A binder for this site on a DUF3343 domain-containing protein from Clostridiaceae has to cover nonpolar side chains, presented by strands and a helix, while accommodating the charged and polar groups around them. Burying the former is generally favorable, but taking water away from the latter is costly unless they find new partners. The binder here is a helical minibinder of 89 residues.

Target sequence: MEEFYLLTFKNTHDAIGCEKLLKEKKLMLQIMPTPTSMTKSCGISIKVSKESIEEIKALINRNELSVKVIYLYIERQFTVINIDK

Starting binder sequence: GLSDRDRKRLVRLIIEAAKIEEPEEVYKLFKNEAKNIVEEHRDENLDEVLRNYRKEAKKVVEEFGSQVVEQMLKNFLNILEEVIEEALQ

Predicted complex (target, then binder):
């Protein structure tokens, strides 16, 4: 059963910035289309592993990343994750 | 040359799309551009036009060094293919 986190963005510019920072920090990422349940076909999201999520939350809290929503994918469903932890 | 024109068109498209907050508006931008391409190339082999844009898109991805840009261009090329298929029906 697959489990991962999905980062979404206000715009693609922020997604490009996130891609650059995660690569610089050598964190695993996979670019993927935003799920069709949320948008037609032009949404862009970044899949990250659960091993990286605490570091990613710390980056967001330091304003080094601009992320709109973090989703957890578990049991074939997406749920929103609160960033303030 | 013509390849240079097509590549610059893709770069402009990506830069404009990157500013847009709503995927539906990105879709509209991409579809309008795809329709313009098809109209400009009405007298040409549209399959060859698509193949050329796929080739130029690879060059754009290399210039940006970004998998996000690669995904943006995949989204655009899928739309271009759909518009071409509609035009050939």
């Amino acid at each position: 059963m697959e489990e991962f986190y999905l980062l979404t963005f206000k715009n693609t510019h922020d997604a490009i910035g996130c891609e650059k920072l995660l690569k610089e920090k050598k964190l695993m990422l996979q670019i993927m289309p935003t799920p069709t349940s949320m948008t037609k076909s032009c949404g862009i999201s970044i899949k990250v592993s659960k091993e990286s999520i605490e570091e990613i939350k710390a980056l967001i809290n330091r304003n080094e990343l601009s992320v709109k929503v973090i989703y957890l994918y578990i049991e074939r469903q997406f749920t929103v994750i609160n960033i303030d932890k | 040359g013509l390849s240079d024109r097509d590549r610059k068109r893709l770069v402009r498209l990506i830069i404009e799309a990157a500013k847009i907050e709503e995927p539906e508006e990105v879709y509209k931008l991409f579809k309008n551009e795809a329709k313009n391409i098809v109209e400009e190339h009405r007298d040409e082999n549209l399959d060859e036009v698509l193949r050329n844009y796929r080739k130029e898109a690879k060059k754009v991805v290399e210039e940006f060094g970004s998998q996000v840009v690669e995904q943006m261009l995949k989204n655009f090329l899928n739309i271009l293919e759909e518009v071409i298929e509609e035009a050939l029906q």

Every structure here is a prediction, and every binding outcome is computed from its interface rather than measured.

In the starting design, the binder's helix 4 lays Gln67, Val68, Gln71 and Met72 across a target surface that includes Ile16, Ile31, Pro33 and Ile44. Binder Ser66 and the backbone of Gln67 and Val68 hydrogen-bond to target Glu19. Elsewhere, binder Ala18 and Glu21 meet target His13 and Lys10, respectively, and helix 2 rests against the target loop around Cys42. Each mutant is made from the running best and compared with it.

With Lys19Glu, in the binder's helix 1, predicted affinity increases sharply. The lysine only grazes target Asn11, whereas the glutamate lies against target His13. An acid plausibly suits this spot because histidine can donate a hydrogen bond and sometimes carries a positive charge. The edit is carried forward, so both chains now have a Glu19.

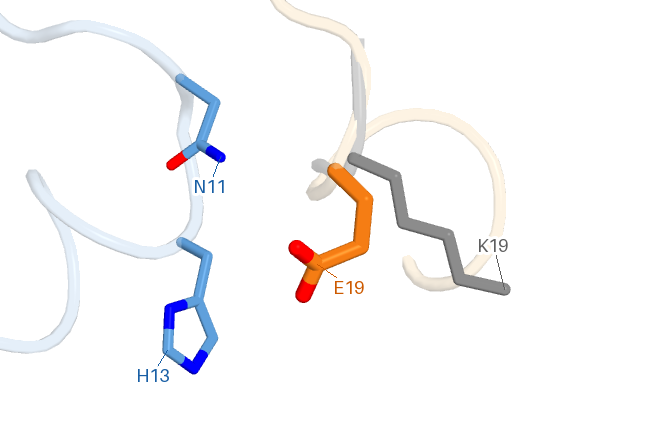
Lys19Glu beside target Asn11 and His13, with the old side chain in gray, the new one in orange and target residues in blue. The close-ups each come from a single predicted structure, whose polar contacts are dashed; the text goes by what most predictions agree on, which may be fewer bonds.

The Pro23Met mutant ranks far lower. In helix 2, the proline contacts target Gly43, while the methionine meets Asn11 instead. Binder Glu21 gains a salt bridge with target Lys10, but binder Glu19 loses its contact with His13. Replacing a compact, rigid residue with a long, flexible one may shift how this edge of the binder sits.

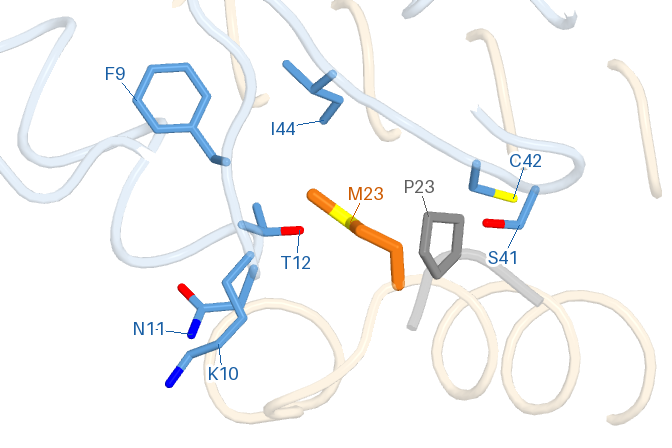
Pro23Met with target residues including Lys10, Asn11 and Cys42.

Val68Ala is predicted to bind much more weakly. The valine, in helix 4, nestles among target Ala15, Ile16, Glu19, Ile31 and Ile44. The alanine mutant cannot be placed reliably on the target, so its contacts are unknown, but removing two methyl groups probably leaves this largely nonpolar hollow underfilled.

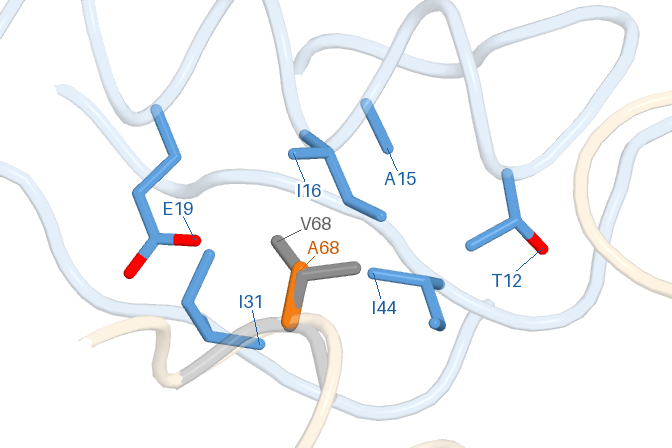
Val68Ala among target Thr12, Ala15, Ile16, Glu19, Ile31 and Ile44.

One position along, Val69Tyr sends computed binding far down. The tyrosine rests on target Ile16, which the valine hardly reaches, and binder Glu21 gains a salt bridge to target Lys10. However, binder Pro23 parts from target Gly43, and binder Asn75 from target Cys42. The large ring may make room for itself at the expense of the wider fit.

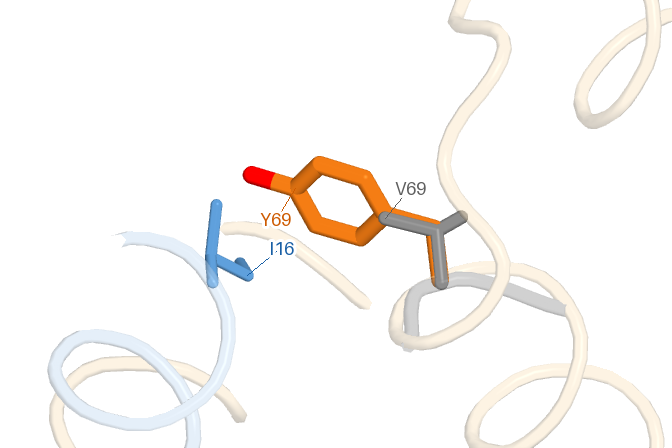
Val69Tyr next to target Ile16.

Gln71Ile leaves the ranking about where it was. The glutamine, also in helix 4, spans target Ile31, Met32, Pro33 and Ile44, of which the isoleucine keeps Ile31 and Ile44. Binder Val69 picks up target Ile16, while Pro23, Val26 and Tyr27 in helix 2 lose contacts with target Gly43 and Cys42. A more hydrophobic side chain may be offsetting reduced coverage. The edit is not kept.

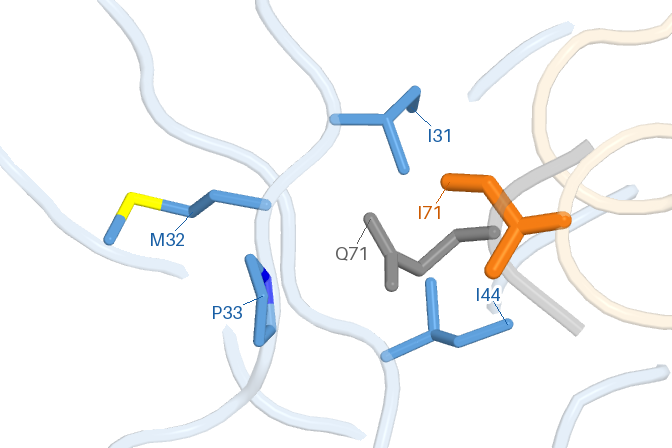
Gln71Ile against target Ile31, Met32, Pro33 and Ile44.

At the same position, Gln71Leu is predicted to bind more tightly. Leucine gives up target Ile31 but retains Met32, Pro33 and Ile44, presumably a better setting for a hydrocarbon than for glutamine's amide. Binder Ala18 also gains a contact with target Thr12, and binder Glu19 a hydrogen bond to target His13, although the same helix 2 contacts disappear as with isoleucine. The running best becomes Lys19Glu/Gln71Leu.

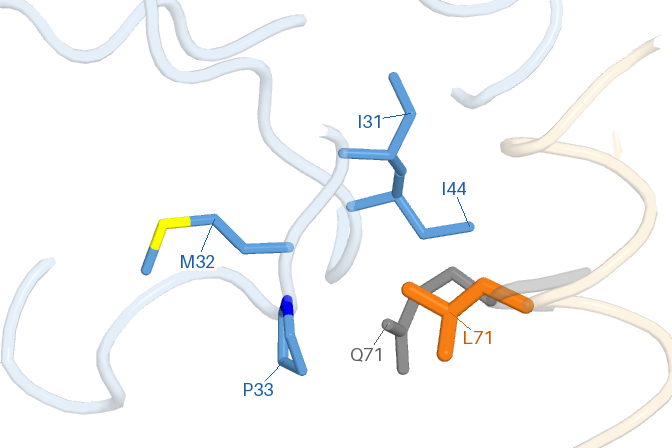
Gln71Leu against target Ile31, Met32, Pro33 and Ile44.

Computed binding is essentially unchanged by Lys58Glu. Neither side chain at this helix 3 position makes a lasting contact with the target, which probably explains why reversing the charge matters so little. The binder keeps Lys58.

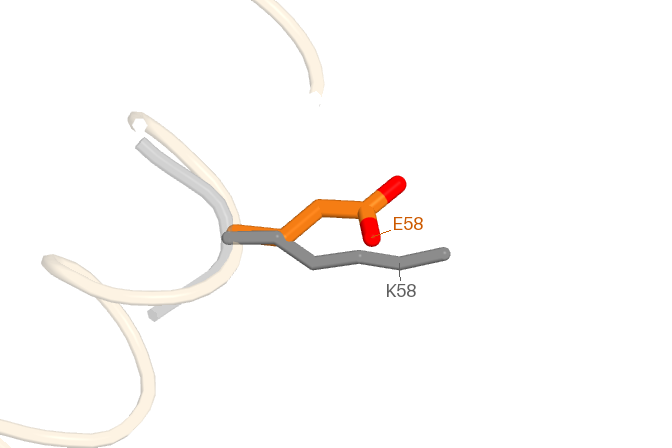
Lys58Glu, with no target residue near enough to be drawn.

The Leu71Met mutant ranks about level with the running best. Methionine covers target Met32, Pro33 and Ile44, as leucine does, and adds Ile31. Both nonpolar side chains seem to serve this patch, with no evident benefit from the extra contact, and leucine stays.

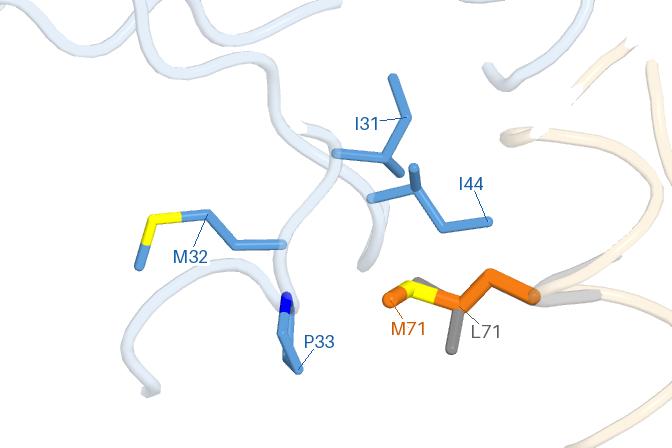
Leu71Met beside target Ile31, Met32, Pro33 and Ile44.

Leu71His is expected to hurt binding. Histidine retains target Pro33 and Ile44 but trades Met32 for Ile31. Its polar, rigid ring is probably a poorer match than leucine for this hydrophobic surface.

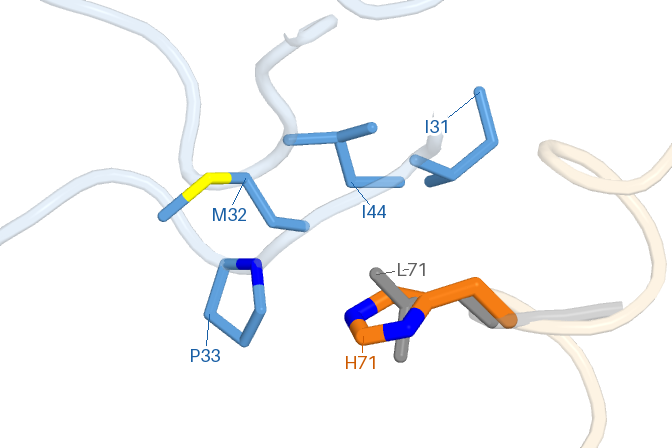
Leu71His beside target Ile31, Met32, Pro33 and Ile44.

Predicted affinity decreases with Glu19Gly in the binder. The glutamate both leans on target His13 and hydrogen-bonds to it, while glycine merely brushes Asn11. This suggests that the glutamate contributes something beyond the removal of the original lysine, though glycine may also loosen helix 1.

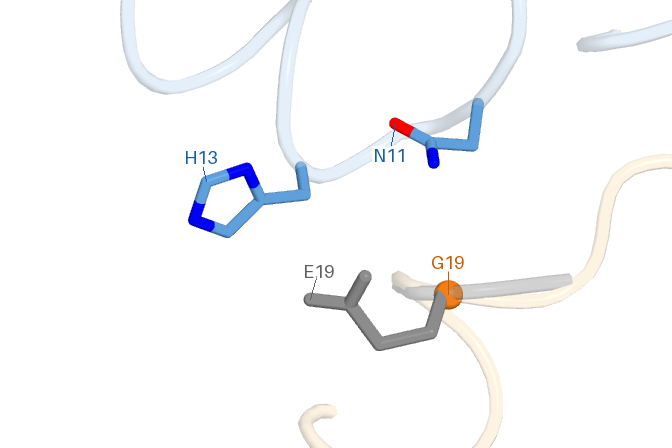
Binder Glu19Gly near target Asn11 and His13.

Val68Glu ranks far below the running best. Valine fits against target Ala15, Ile16, Ile31 and Ile44 and touches target Glu19, to which its backbone hydrogen-bonds. No trustworthy arrangement of the complex emerges with glutamate. A likely reason is that a carboxylate here would be buried among nonpolar groups and next to another negative charge.

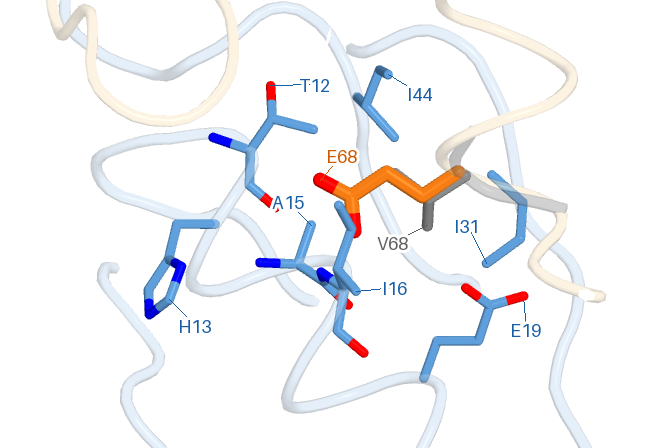
Val68Glu laid onto the earlier design's pose, with target residues including Ala15, Ile16, Glu19, Ile31 and Ile44.

With Glu21Lys, computed binding goes down steeply. The glutamate, in the loop after helix 1, forms a salt bridge with target Lys10 in the running best. Lysine still touches Lys10, but the bridge is gone, and two positive groups side by side probably repel.

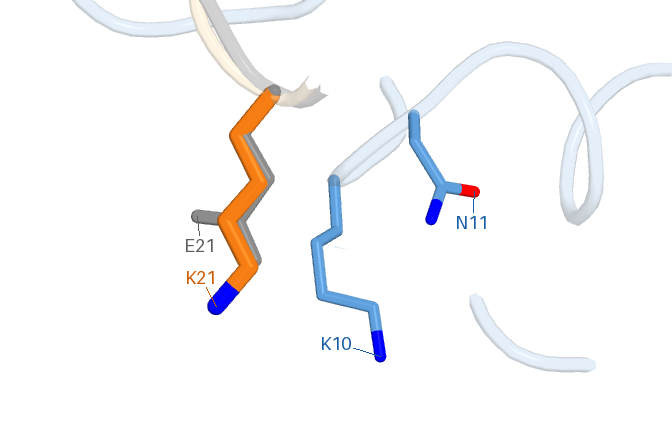
Glu21Lys near target Lys10 and Asn11.

The Met72Ile mutant is predicted to bind far more weakly. Isoleucine preserves this helix 4 position's contact with target Thr12 and adds Ile44, while binder Ala18 loses its packing against Thr12. These small changes do not readily explain so large a drop. Methionine's flexible, unbranched shape may fit where a branch close to the backbone does not.

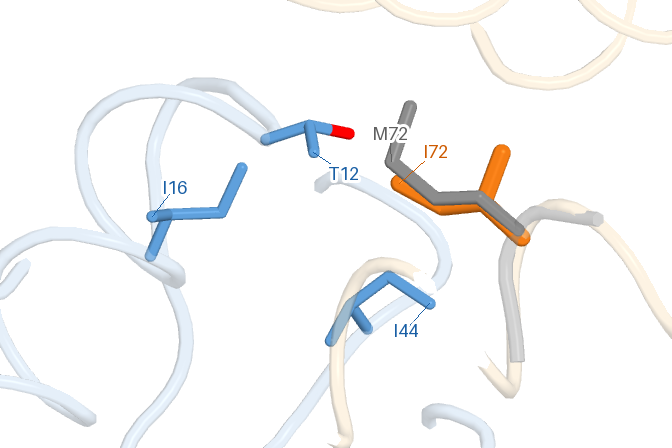
Met72Ile with target Thr12, Ile16 and Ile44.

Gly65Asp makes no appreciable difference to predicted affinity. The glycine, in the loop before helix 4, scarcely meets target Lys23, whereas the aspartate mutant forms a backbone hydrogen bond with it. Such a bond may gain little over hydrogen bonding to water. The edit is left behind.

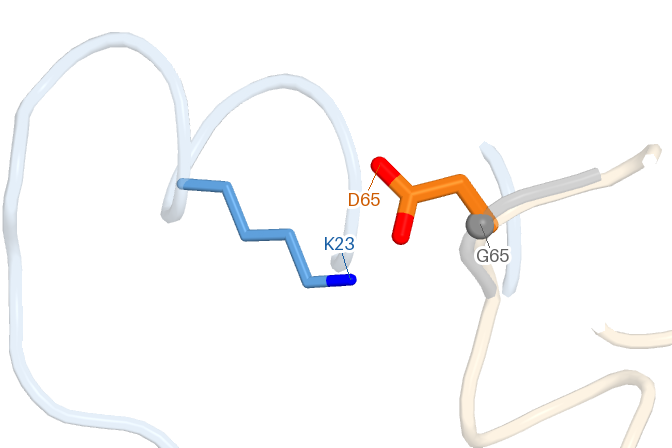
Gly65Asp next to target Lys23.

Gln67Pro is expected to hurt binding badly. The glutamine, at the start of helix 4, touches target Ile31 and hydrogen-bonds through its backbone to target Glu19. The proline mutant yields no dependable model of the complex. Proline has no backbone amide hydrogen to offer a carboxylate, so loss of that bond is a reasonable explanation.

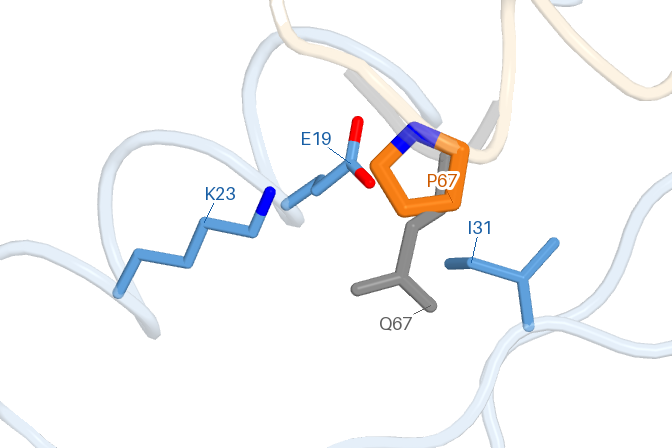
Gln67Pro with target Glu19, Lys23 and Ile31.

Leu71Val ranks lower. Where leucine reaches target Met32, Pro33 and Ile44, the shorter valine reaches only Ile44. Taken together, the variants at this position suggest that the side chain does best when it is both nonpolar and able to extend to Met32 and Pro33.

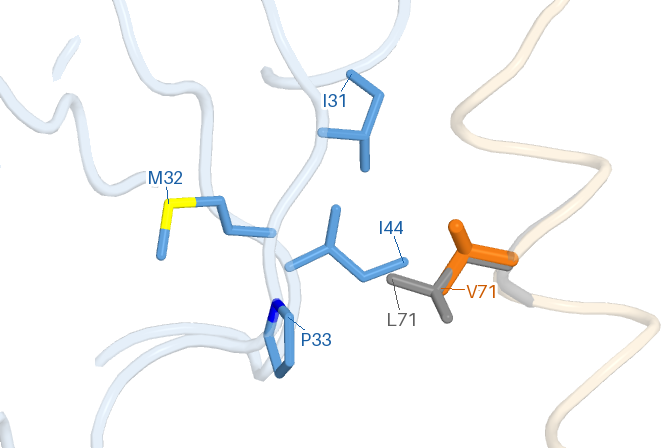
Leu71Val against target Ile31, Met32, Pro33 and Ile44.

Glu21Ala brings a large decrease in predicted affinity. The salt bridge to target Lys10 vanishes, leaving only glancing contacts with Lys10, Asn11 and Cys42. Since a neutral residue and a positive one both fare so poorly here, the missing charge pair probably matters in itself, apart from any repulsion.

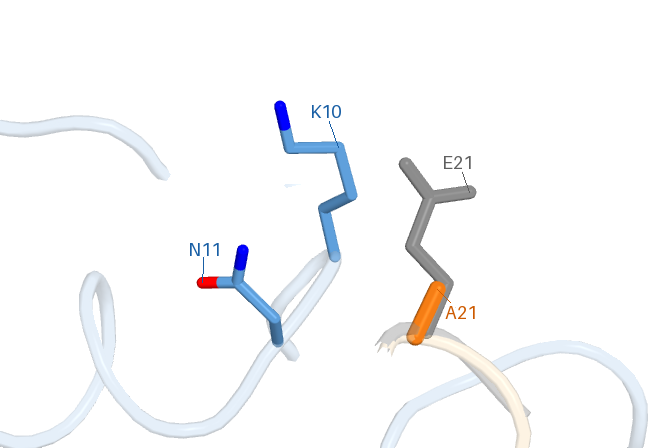
Glu21Ala near target Lys10 and Asn11.

Computed binding goes down with Ala18Asn. This helix 1 position keeps its backbone-to-backbone hydrogen bonds with target Thr12 and His13, but now lies against His13 alone instead of both. Helix 2 regains its contacts with target Cys42 and Gly43, while hydrogen bonds are lost between binder Glu19 and target His13 and between binder Val68 and target Glu19. The larger side chain may tilt the binder away from those partners.

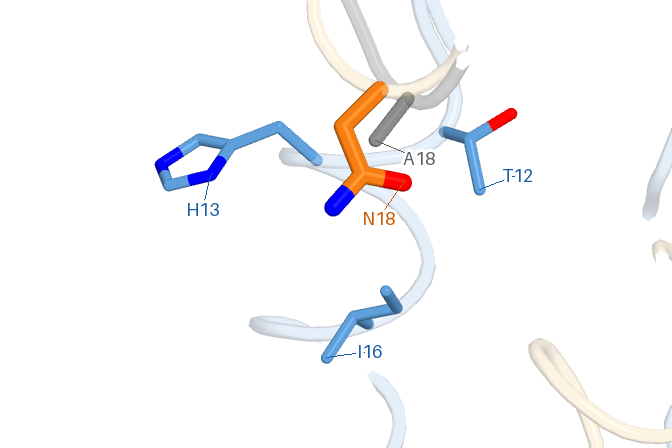
Ala18Asn with target Thr12, His13 and Ile16.

The binder's Glu19Phe mutant is predicted to bind more weakly. The ring contacts target His13, as glutamate does, but cannot reproduce its hydrogen bond, and binder Ala18 no longer packs against target Thr12. Contact with the histidine alone appears to be worth less than a polar pairing.

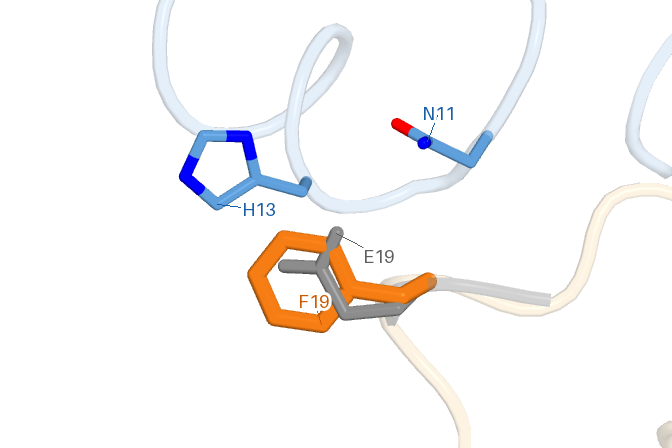
Binder Glu19Phe near target Asn11 and His13.

The best design overall is Lys19Glu/Gln71Leu, which ranks far higher than the starting design and has a confidently predicted interface.

Final binder sequence: GLSDRDRKRLVRLIIEAAEIEEPEEVYKLFKNEAKNIVEEHRDENLDEVLRNYRKEAKKVVEEFGSQVVELMLKNFLNILEEVIEEALQ

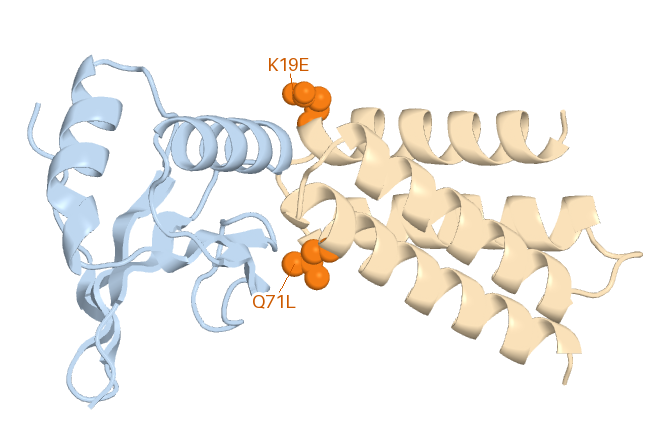
The whole final complex, with the target in pale blue, the binder in pale orange and the side chains from Lys19Glu/Gln71Leu as orange spheres.

Against this target, the predictions favor a closely fitted nonpolar face on the binder's helix 4. That means valine at 68 among target Ala15, Ile16, Ile31 and Ile44, leucine or methionine at 71 reaching target Met32 and Pro33, and methionine at 72 against target Thr12. At the start of that helix, Ser66 and the backbone at 67 and 68 supply hydrogen bonds to target Glu19. On the polar side, they favor a small alanine at binder position 18, whose backbone pairs with target Thr12 and His13, a glutamate at 19 for target His13, and another at 21 for target Lys10.

The binder changes that the predictions disfavor are shrinking or charging position 68, placing proline at 67, adding bulk at 18 or 69, using valine or histidine at 71 or isoleucine at 72, exchanging Pro23 for methionine, and giving up either glutamate. Acids at 58 and 65 make little computed difference, so negative charge appears useful where its side chain has a specific partner on the target.